# Substitutions in a minibinder against a DUF6086 family protein

The target is a DUF6086 family protein from unclassified Undibacterium.

Target sequence: MGYWIGIGDKSIWQPSLTIGKLFIAQIRVMENVLKLESGFVEQASDMFDIHEDQLNVFIAKLCEFQTESRHVVLKSQLLPTLAIMIELFKRVNSGNFEKLLVSEELLAISAEVSKSMPS

Starting binder sequence: VNPEALERAREVVREVAERDGLSPADQEFKLELARRALSGDASRAELARVAFLFPFLYEQYLAQ

Modelled complex:
């Protein structure tokens, strides 16, 4: 049994235990860097509820931070987690997805990882 | 509450806790979801989680 990540009565992503632990740990680090809550709210160590308003703000800032940065190391460090978050945001709020500042490269990486992200 | 159904839920939580290292608080959270579902007190959001955690409850005890 893995992680359950969802919003209300909708399952958004059910990663394996290992992938879920890694993702949430990465999100908590990014929350600390940006001084923002991400919207991933723990109900149990392996079950999370998404608070959409917080997620909307968080991903917009993270996308802006990654896309506009000139620092190769920083852009590279943010890519794997952001690619996953873009797919999750698309599942949660497709209407606001088009407003994100996202490169074609990041969209392509997100599309690839999405193939392995069961809901 | 059906005691057989609740005991099966408890066995599942115990097995997962041993394998995945769930805290007592995590275990109680999951058991309380099962309890609410079996009592008819669970919200739709809670029932979605029950279907993930305890699919056998839907098939055998909650089919209405």

All structures and binding outcomes here are computed predictions, not measurements.

1. With N2D, F29Y, R49K and F52Y included, the binder is predicted to outbind the starting design. In binder helix 3, Tyr52 keeps the phenylalanine's contacts with target Met1, Trp4 and Gln14, and its hydroxyl allows a hydrogen bond to the backbone of target Gly2. Nearby, Lys49 still lies against target Trp4 and Met47 and forms a salt bridge with Asp49, but loses the arginine's hydrogen bonds to Gly8 and Gln43. In helix 2, Tyr29 adds target Met47 to its contacts with Gln43 and Ala44, while binder Asp2 is off the interface. The new hydrogen bond plausibly helps, although no substitution is tested alone. This variant becomes the current lead.

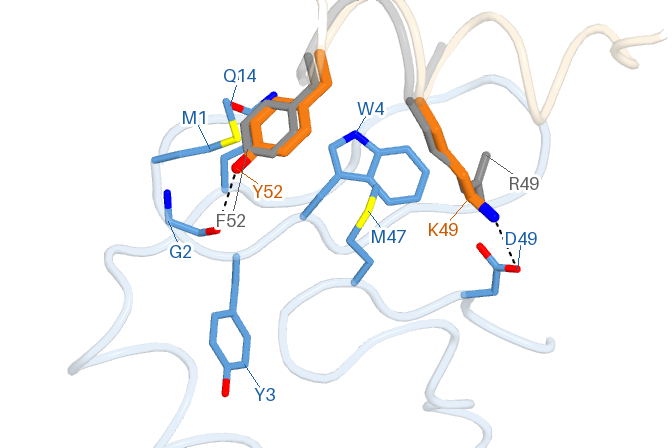
F52Y and R49K near target Met1, Gly2, Trp4 and Asp49, with old side chains in gray, new ones in orange and target residues in blue. Here and below, any dashes link polar atoms that lie close in one sampled model; the discussion ignores those that don't recur across predictions.

2. Under D20E and K49H, predicted affinity for the target falls sharply. In the current lead, Asp20 of helix 1 rests against target Leu17, and Lys49 pairs with target Asp49. The variant cannot be placed reliably, so its contacts are unknown. Histidine is shorter than lysine and mostly uncharged, which would probably cost the salt bridge, though D20E may also contribute.

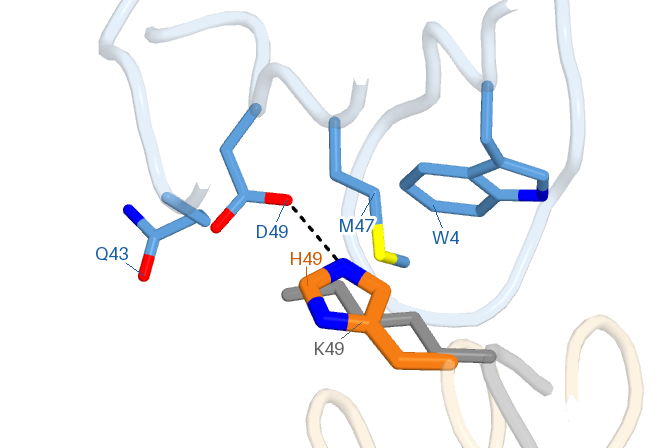
K49H beside target Trp4, Gln43, Met47 and Asp49.

3. Together, K49H, Y52W and L53P severely compromise predicted affinity. No dependable binding geometry emerges, and each substitution offers a possible reason. Binder His49 lacks a steady positive charge, Trp52 lacks the hydroxyl suited to target Gly2, and Pro53 replaces a leucine that contacts target Met47 with a residue likely to distort helix 3.

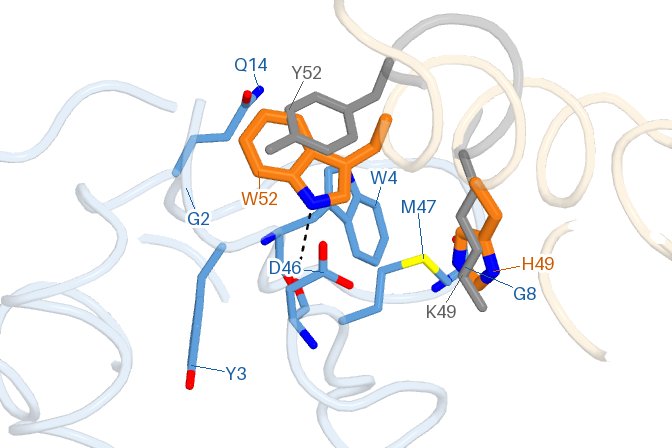
Y52W and K49H with target Gly2, Trp4, Gln14 and Met47.

4. As long as R19Y, D26E and A48V are included, the binder is expected to fall far short of the current lead. In helix 2, Glu26 preserves the aspartate's hydrogen bonds to the side chain and backbone of target Ser45 and also touches Ala44, which binder Tyr29 no longer reaches. Val48 in helix 3 adds target Trp4 to its contact with Asp9, and Tyr19 in helix 1 loses a faint contact with target Met1. These modest shifts do not explain so large a drop.

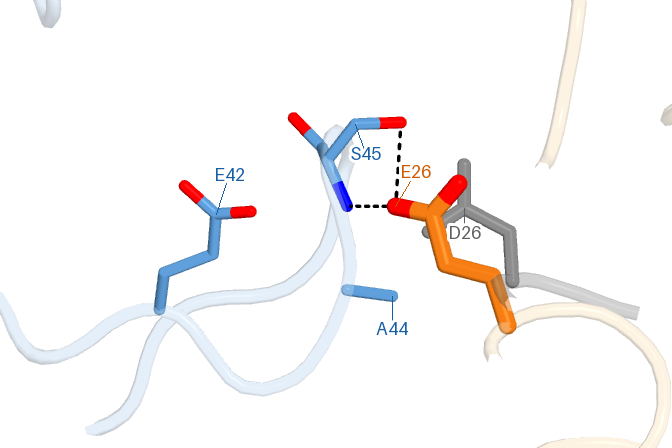
D26E next to target Glu42, Ala44 and Ser45.

5. Under L22I, Y29E and Y52M, modelled affinity drops steeply. The binder's position becomes uncertain, so only the old contacts offer clues. Binder Leu22, in a loop, merely grazes target Ser45 and Asp46, whereas Tyr29 and Tyr52 each lie against several target residues. Removing both rings, and placing a charge where one met target Ala44 and Met47, probably weakens two parts of the interface at once.

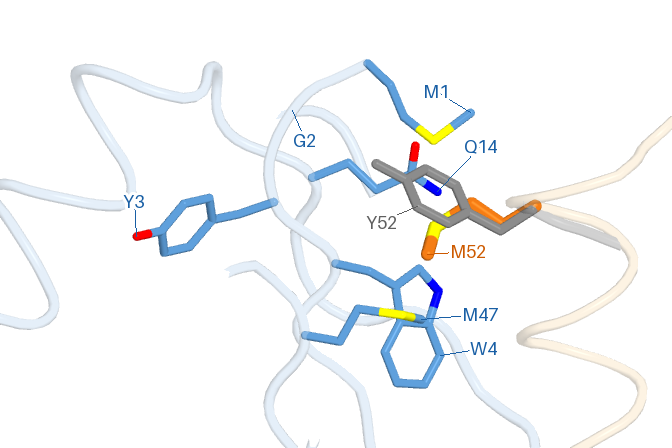
Y52M, laid onto the earlier design's pose, with target Met1, Gly2, Trp4 and Gln14.

6. The A48N and L53V substitutions greatly reduce predicted affinity. Binder Asn48 keeps the alanine's contact with target Asp9 and adds a hydrogen bond to its backbone, while Val53 still touches target Met47, so lost contacts do not account for the result. Asparagine and valine both favor helices less than the residues they replace, and may destabilize helix 3.

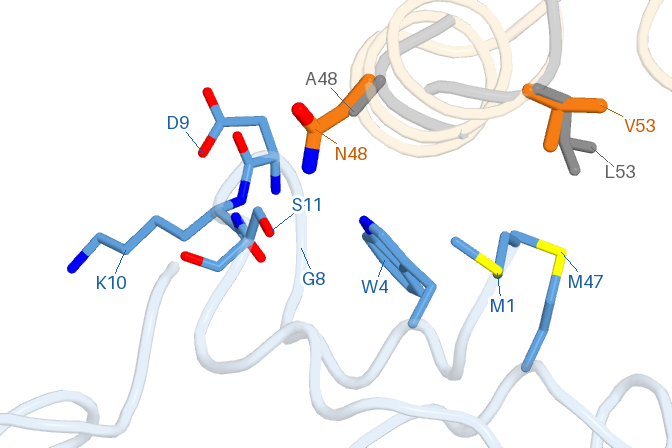
A48N and L53V with target Trp4, Asp9 and Met47.

7. With V12I and V16N included, the binder is predicted to outbind the current lead. Both sit in helix 1, where neither valine makes a steady target contact. Ile12 remains off the interface, and Asn16 only brushes target Met1 and Asp46. A polar side chain may suit this edge, or the helix may settle differently, but the contacts leave the gain largely unexplained. Both substitutions are carried forward.

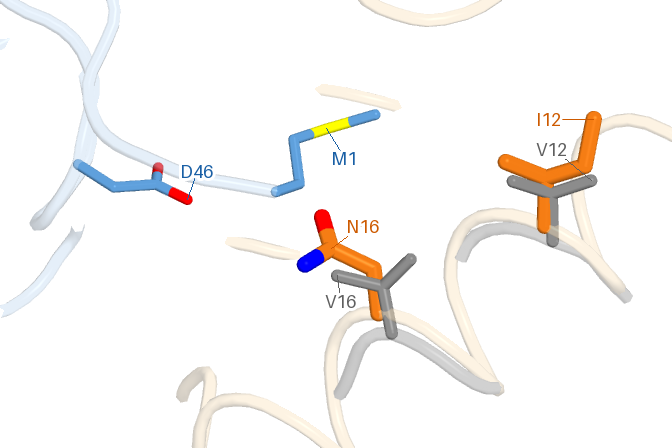
V16N and V12I, shown with target Met1 and Asp46.

8. Under R44M and L53F, computed affinity goes down. Phe53 extends the leucine's contact with target Met47 to Met1, Trp4 and Asp46, and binder Leu33 now reaches Met47 too. Earlier in helix 3, however, Met44 cannot form the arginine's salt bridge with target Asp9 and hardly reaches that residue. The lost charge pair may outweigh the added contacts, or the larger ring may fit poorly.

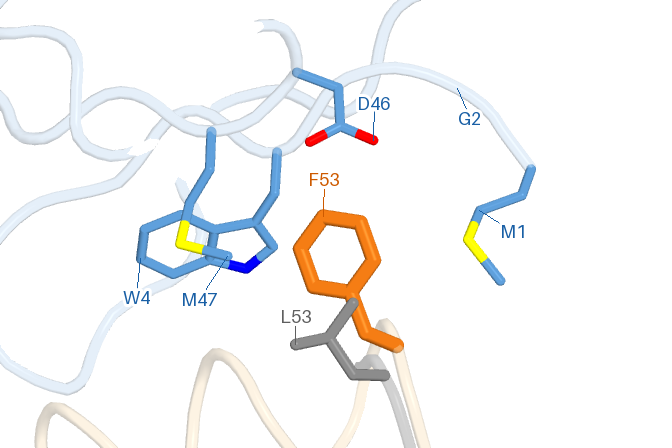
L53F among target Met1, Trp4, Asp46 and Met47.

9. The combination of R19Y, L22I, D26E and A45S badly compromises predicted affinity. Binder Ser45, in helix 3, adds a hydrogen bond to the backbone of target Gly8. Glu26 keeps its hydrogen bonds to target Ser45 but loses contact with Ala44. Binder Tyr19, Ile22 and Lys30 lose contacts with target Met1, Ser45 and Met47, respectively, the first two already faint. R19Y and D26E also occur in variant 4, which casts suspicion on the pair without separating them.

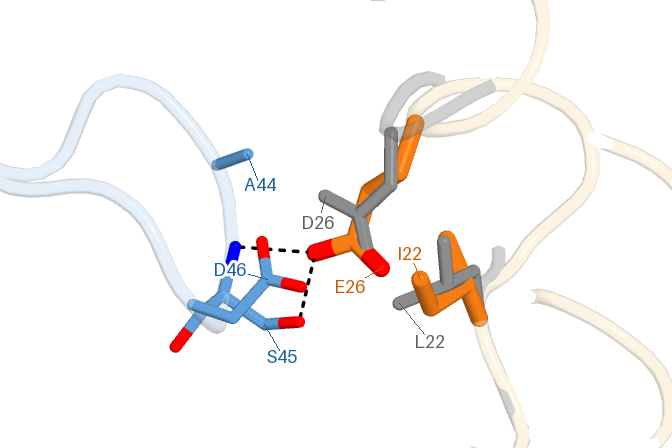
D26E and L22I near target Ala44, Ser45 and Asp46.

10. As long as V1M, P24E and Y29F are included, the binder is expected to outbind the current lead. Binder positions 1 and 24 make no steady target contact before or after. The restored Phe29 lies against target Gln43 and Ala44 and gives up Met47, suggesting that the tyrosine's hydroxyl is dispensable. No new contact explains the gain, which might arise within the binder, for example from replacing a proline in helix 2. This variant becomes the current lead.

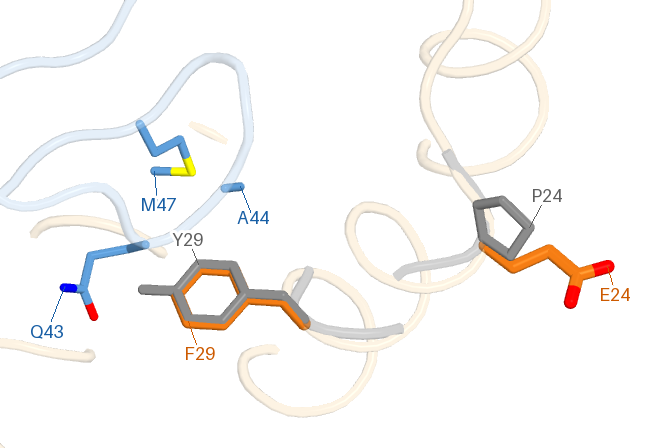
Y29F and P24E, shown with target Gln43, Ala44 and Met47.

11. Under E11R, G40K, A45E and K49R, predicted affinity holds steady. Binder Arg11 and Lys40 are off the interface, and Glu45 touches target Gly8 as the alanine does. Binder Arg49 keeps the contacts with target Trp4 and Met47 and the salt bridge with Asp49, and regains hydrogen bonds to Gln43 and the Gly8 backbone. Either long, positive side chain thus appears to serve. The current lead is retained.

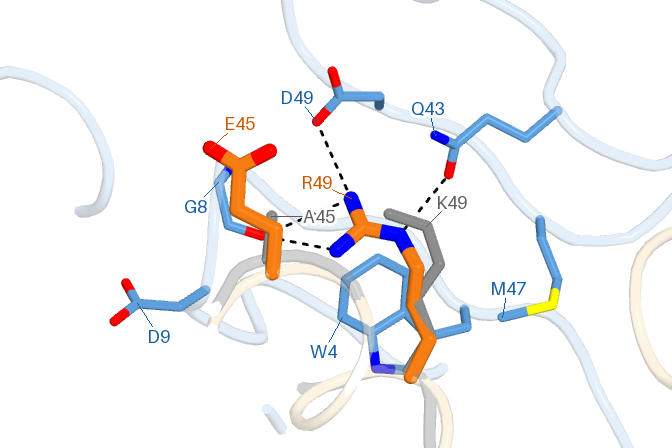
K49R and A45E with target Trp4, Gly8, Gln43 and Asp49.

12. The F29E and K30E substitutions sharply reduce predicted affinity. No reliable complex is obtained. In the current lead, Phe29 covers target Gln43 and Ala44, while Lys30 forms a salt bridge with target Asp46 and touches Met47. Two glutamates remove the ring and reverse the charge facing Asp46, probably turning attraction into repulsion.

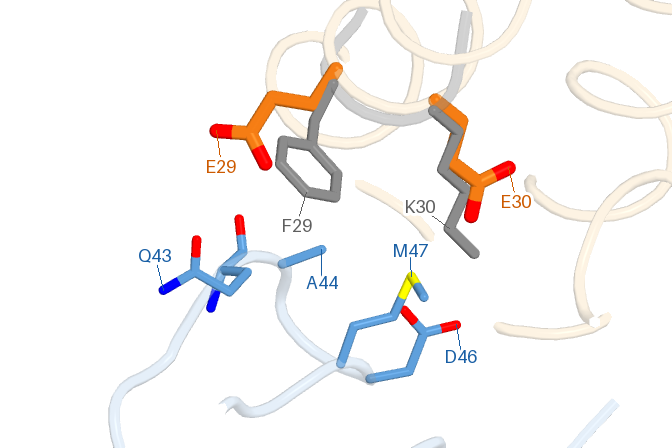
F29E and K30E, laid onto the earlier design's pose, with target Gln43, Ala44, Asp46 and Met47.

13. With N16I, F29Y, A45L and K49I included, the binder is predicted to underperform the current lead by a wide margin. Its placement is again uncertain. Tyr29 appears in earlier leads and is an unlikely main cause. Binder Ile49 cannot pair with target Asp49, a more plausible liability, although the bulkier Leu45 by target Gly8 and the nonpolar Ile16 near target Asp46 may contribute.

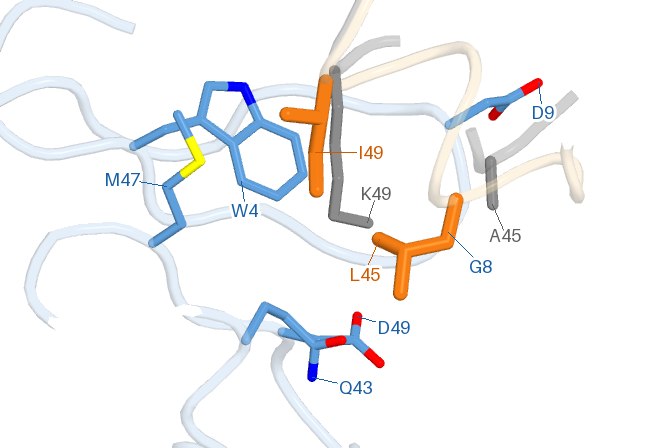
K49I and A45L with target Trp4, Gly8, Met47 and Asp49.

14. Under N16G, F29I and K49E, modelled affinity falls steeply. Binder Glu49 still lies against target Trp4 and Met47 and hydrogen-bonds to Gln43, but the salt bridge with Asp49 is gone. Ile29 loses target Ala44 and only skims Gln43, Asp26 sits less closely against target Ser45, and Gly16 loses the asparagine's light contacts. Across the variants, a long side chain at binder position 49 seems insufficient without positive charge.

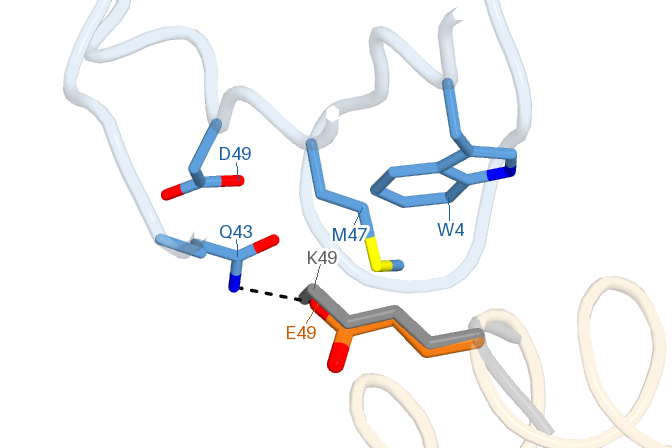
K49E beside target Trp4, Gln43, Met47 and Asp49.

15. Together, D20V, F29L and R44E severely compromise predicted affinity. Binder Val20 keeps contact with target Leu17 and replaces a like-charge approach to Asp46 with a nonpolar contact, and binder Asn16 gains a hydrogen bond to Asp46. However, Glu44 puts negative charge beside target Asp9 in place of a salt bridge. Leu29 scarcely reaches target Gln43 and loses Ala44, and binder Asp26 loses its hydrogen bond to the target Ser45 side chain. As with isoleucine, leucine at 29 appears unable to stand in for the ring.

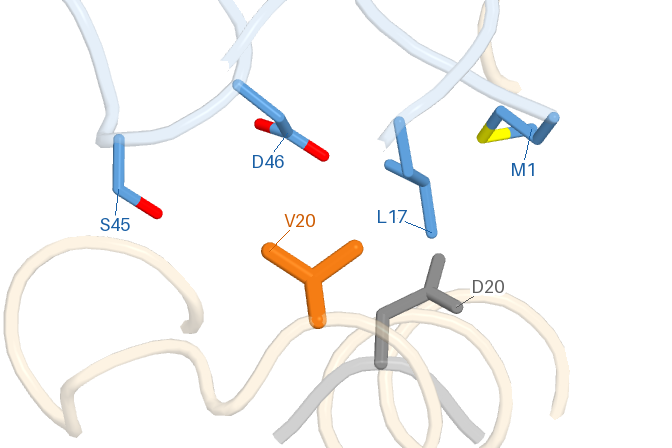
D20V with target Met1, Leu17, Ser45 and Asp46.

16. As long as R19Q, R44E and A48L are included, the binder is expected to underperform the current lead. Binder Leu48 spreads from target Asp9 to Trp4, Lys10 and Ser11, but Glu44 has no steady target contact, and Gln19 loses a slight one with target Met1. As in variant 8, broader contact does not appear to compensate for losing the salt bridge to Asp9.

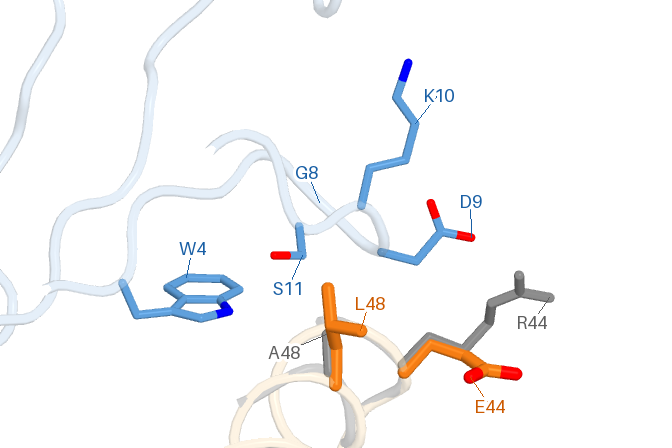
A48L and R44E with target Trp4, Asp9, Lys10 and Ser11.

17. Under N16L, L22I, D26N and A45L, predicted affinity goes down sharply. Binder Leu16 and Arg19 now rest against target Met1, Leu45 keeps contact with target Gly8, and Asp20 no longer approaches target Asp46. Binder Asn26 hydrogen-bonds to target Ser45 and Asp46, but loses the bond to the Ser45 backbone and the close fit against Ala44 and Ser45, while Ile22 grazes only Asp46. A looser hold on this target loop is a possible cause, though D26N is not isolated.

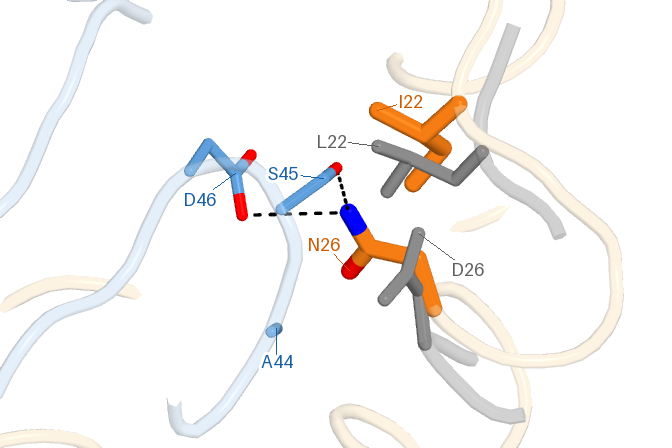
D26N and L22I near target Ala44, Ser45 and Asp46.

The best design overall is variant 10, which has a confidently modelled interface and is predicted to bind far better than the starting design. It carries V1M, N2D, V12I, V16N, P24E, R49K and F52Y.

Final binder sequence: MDPEALERAREIVRENAERDGLSEADQEFKLELARRALSGDASRAELAKVAYLFPFLYEQYLAQ

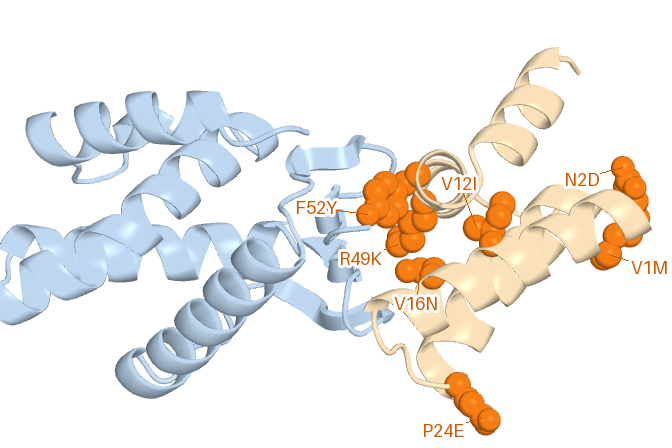
The final complex, with the target in pale blue, the binder in pale orange and side chains that differ from the start as orange spheres.

Against this target, the predictions favor positive side chains facing three aspartates: binder Arg44 at target Asp9, Lys30 at target Asp46, and lysine or arginine at binder position 49, which also lies against target Trp4 and Met47, at target Asp49. They favor two aromatic rings, phenylalanine or tyrosine at binder position 29 over target Gln43 and Ala44, and tyrosine at 52 against target Met1, Trp4 and Gln14, with a hydrogen bond to Gly2. Binder Asp26 holding target Ser45, Asp20 by target Leu17, Ala48 by target Asp9 and Leu53 on target Met47 are best retained, while position 45 can accept alanine or glutamate.

The predictions disfavor removing or reversing those positive charges, replacing the ring at 29 with an aliphatic or acidic side chain, and placing poor helix formers in helix 3. Extra contacts or hydrogen bonds do not by themselves signal better predicted binding. Because every variant combines substitutions, these preferences for individual positions remain inferences.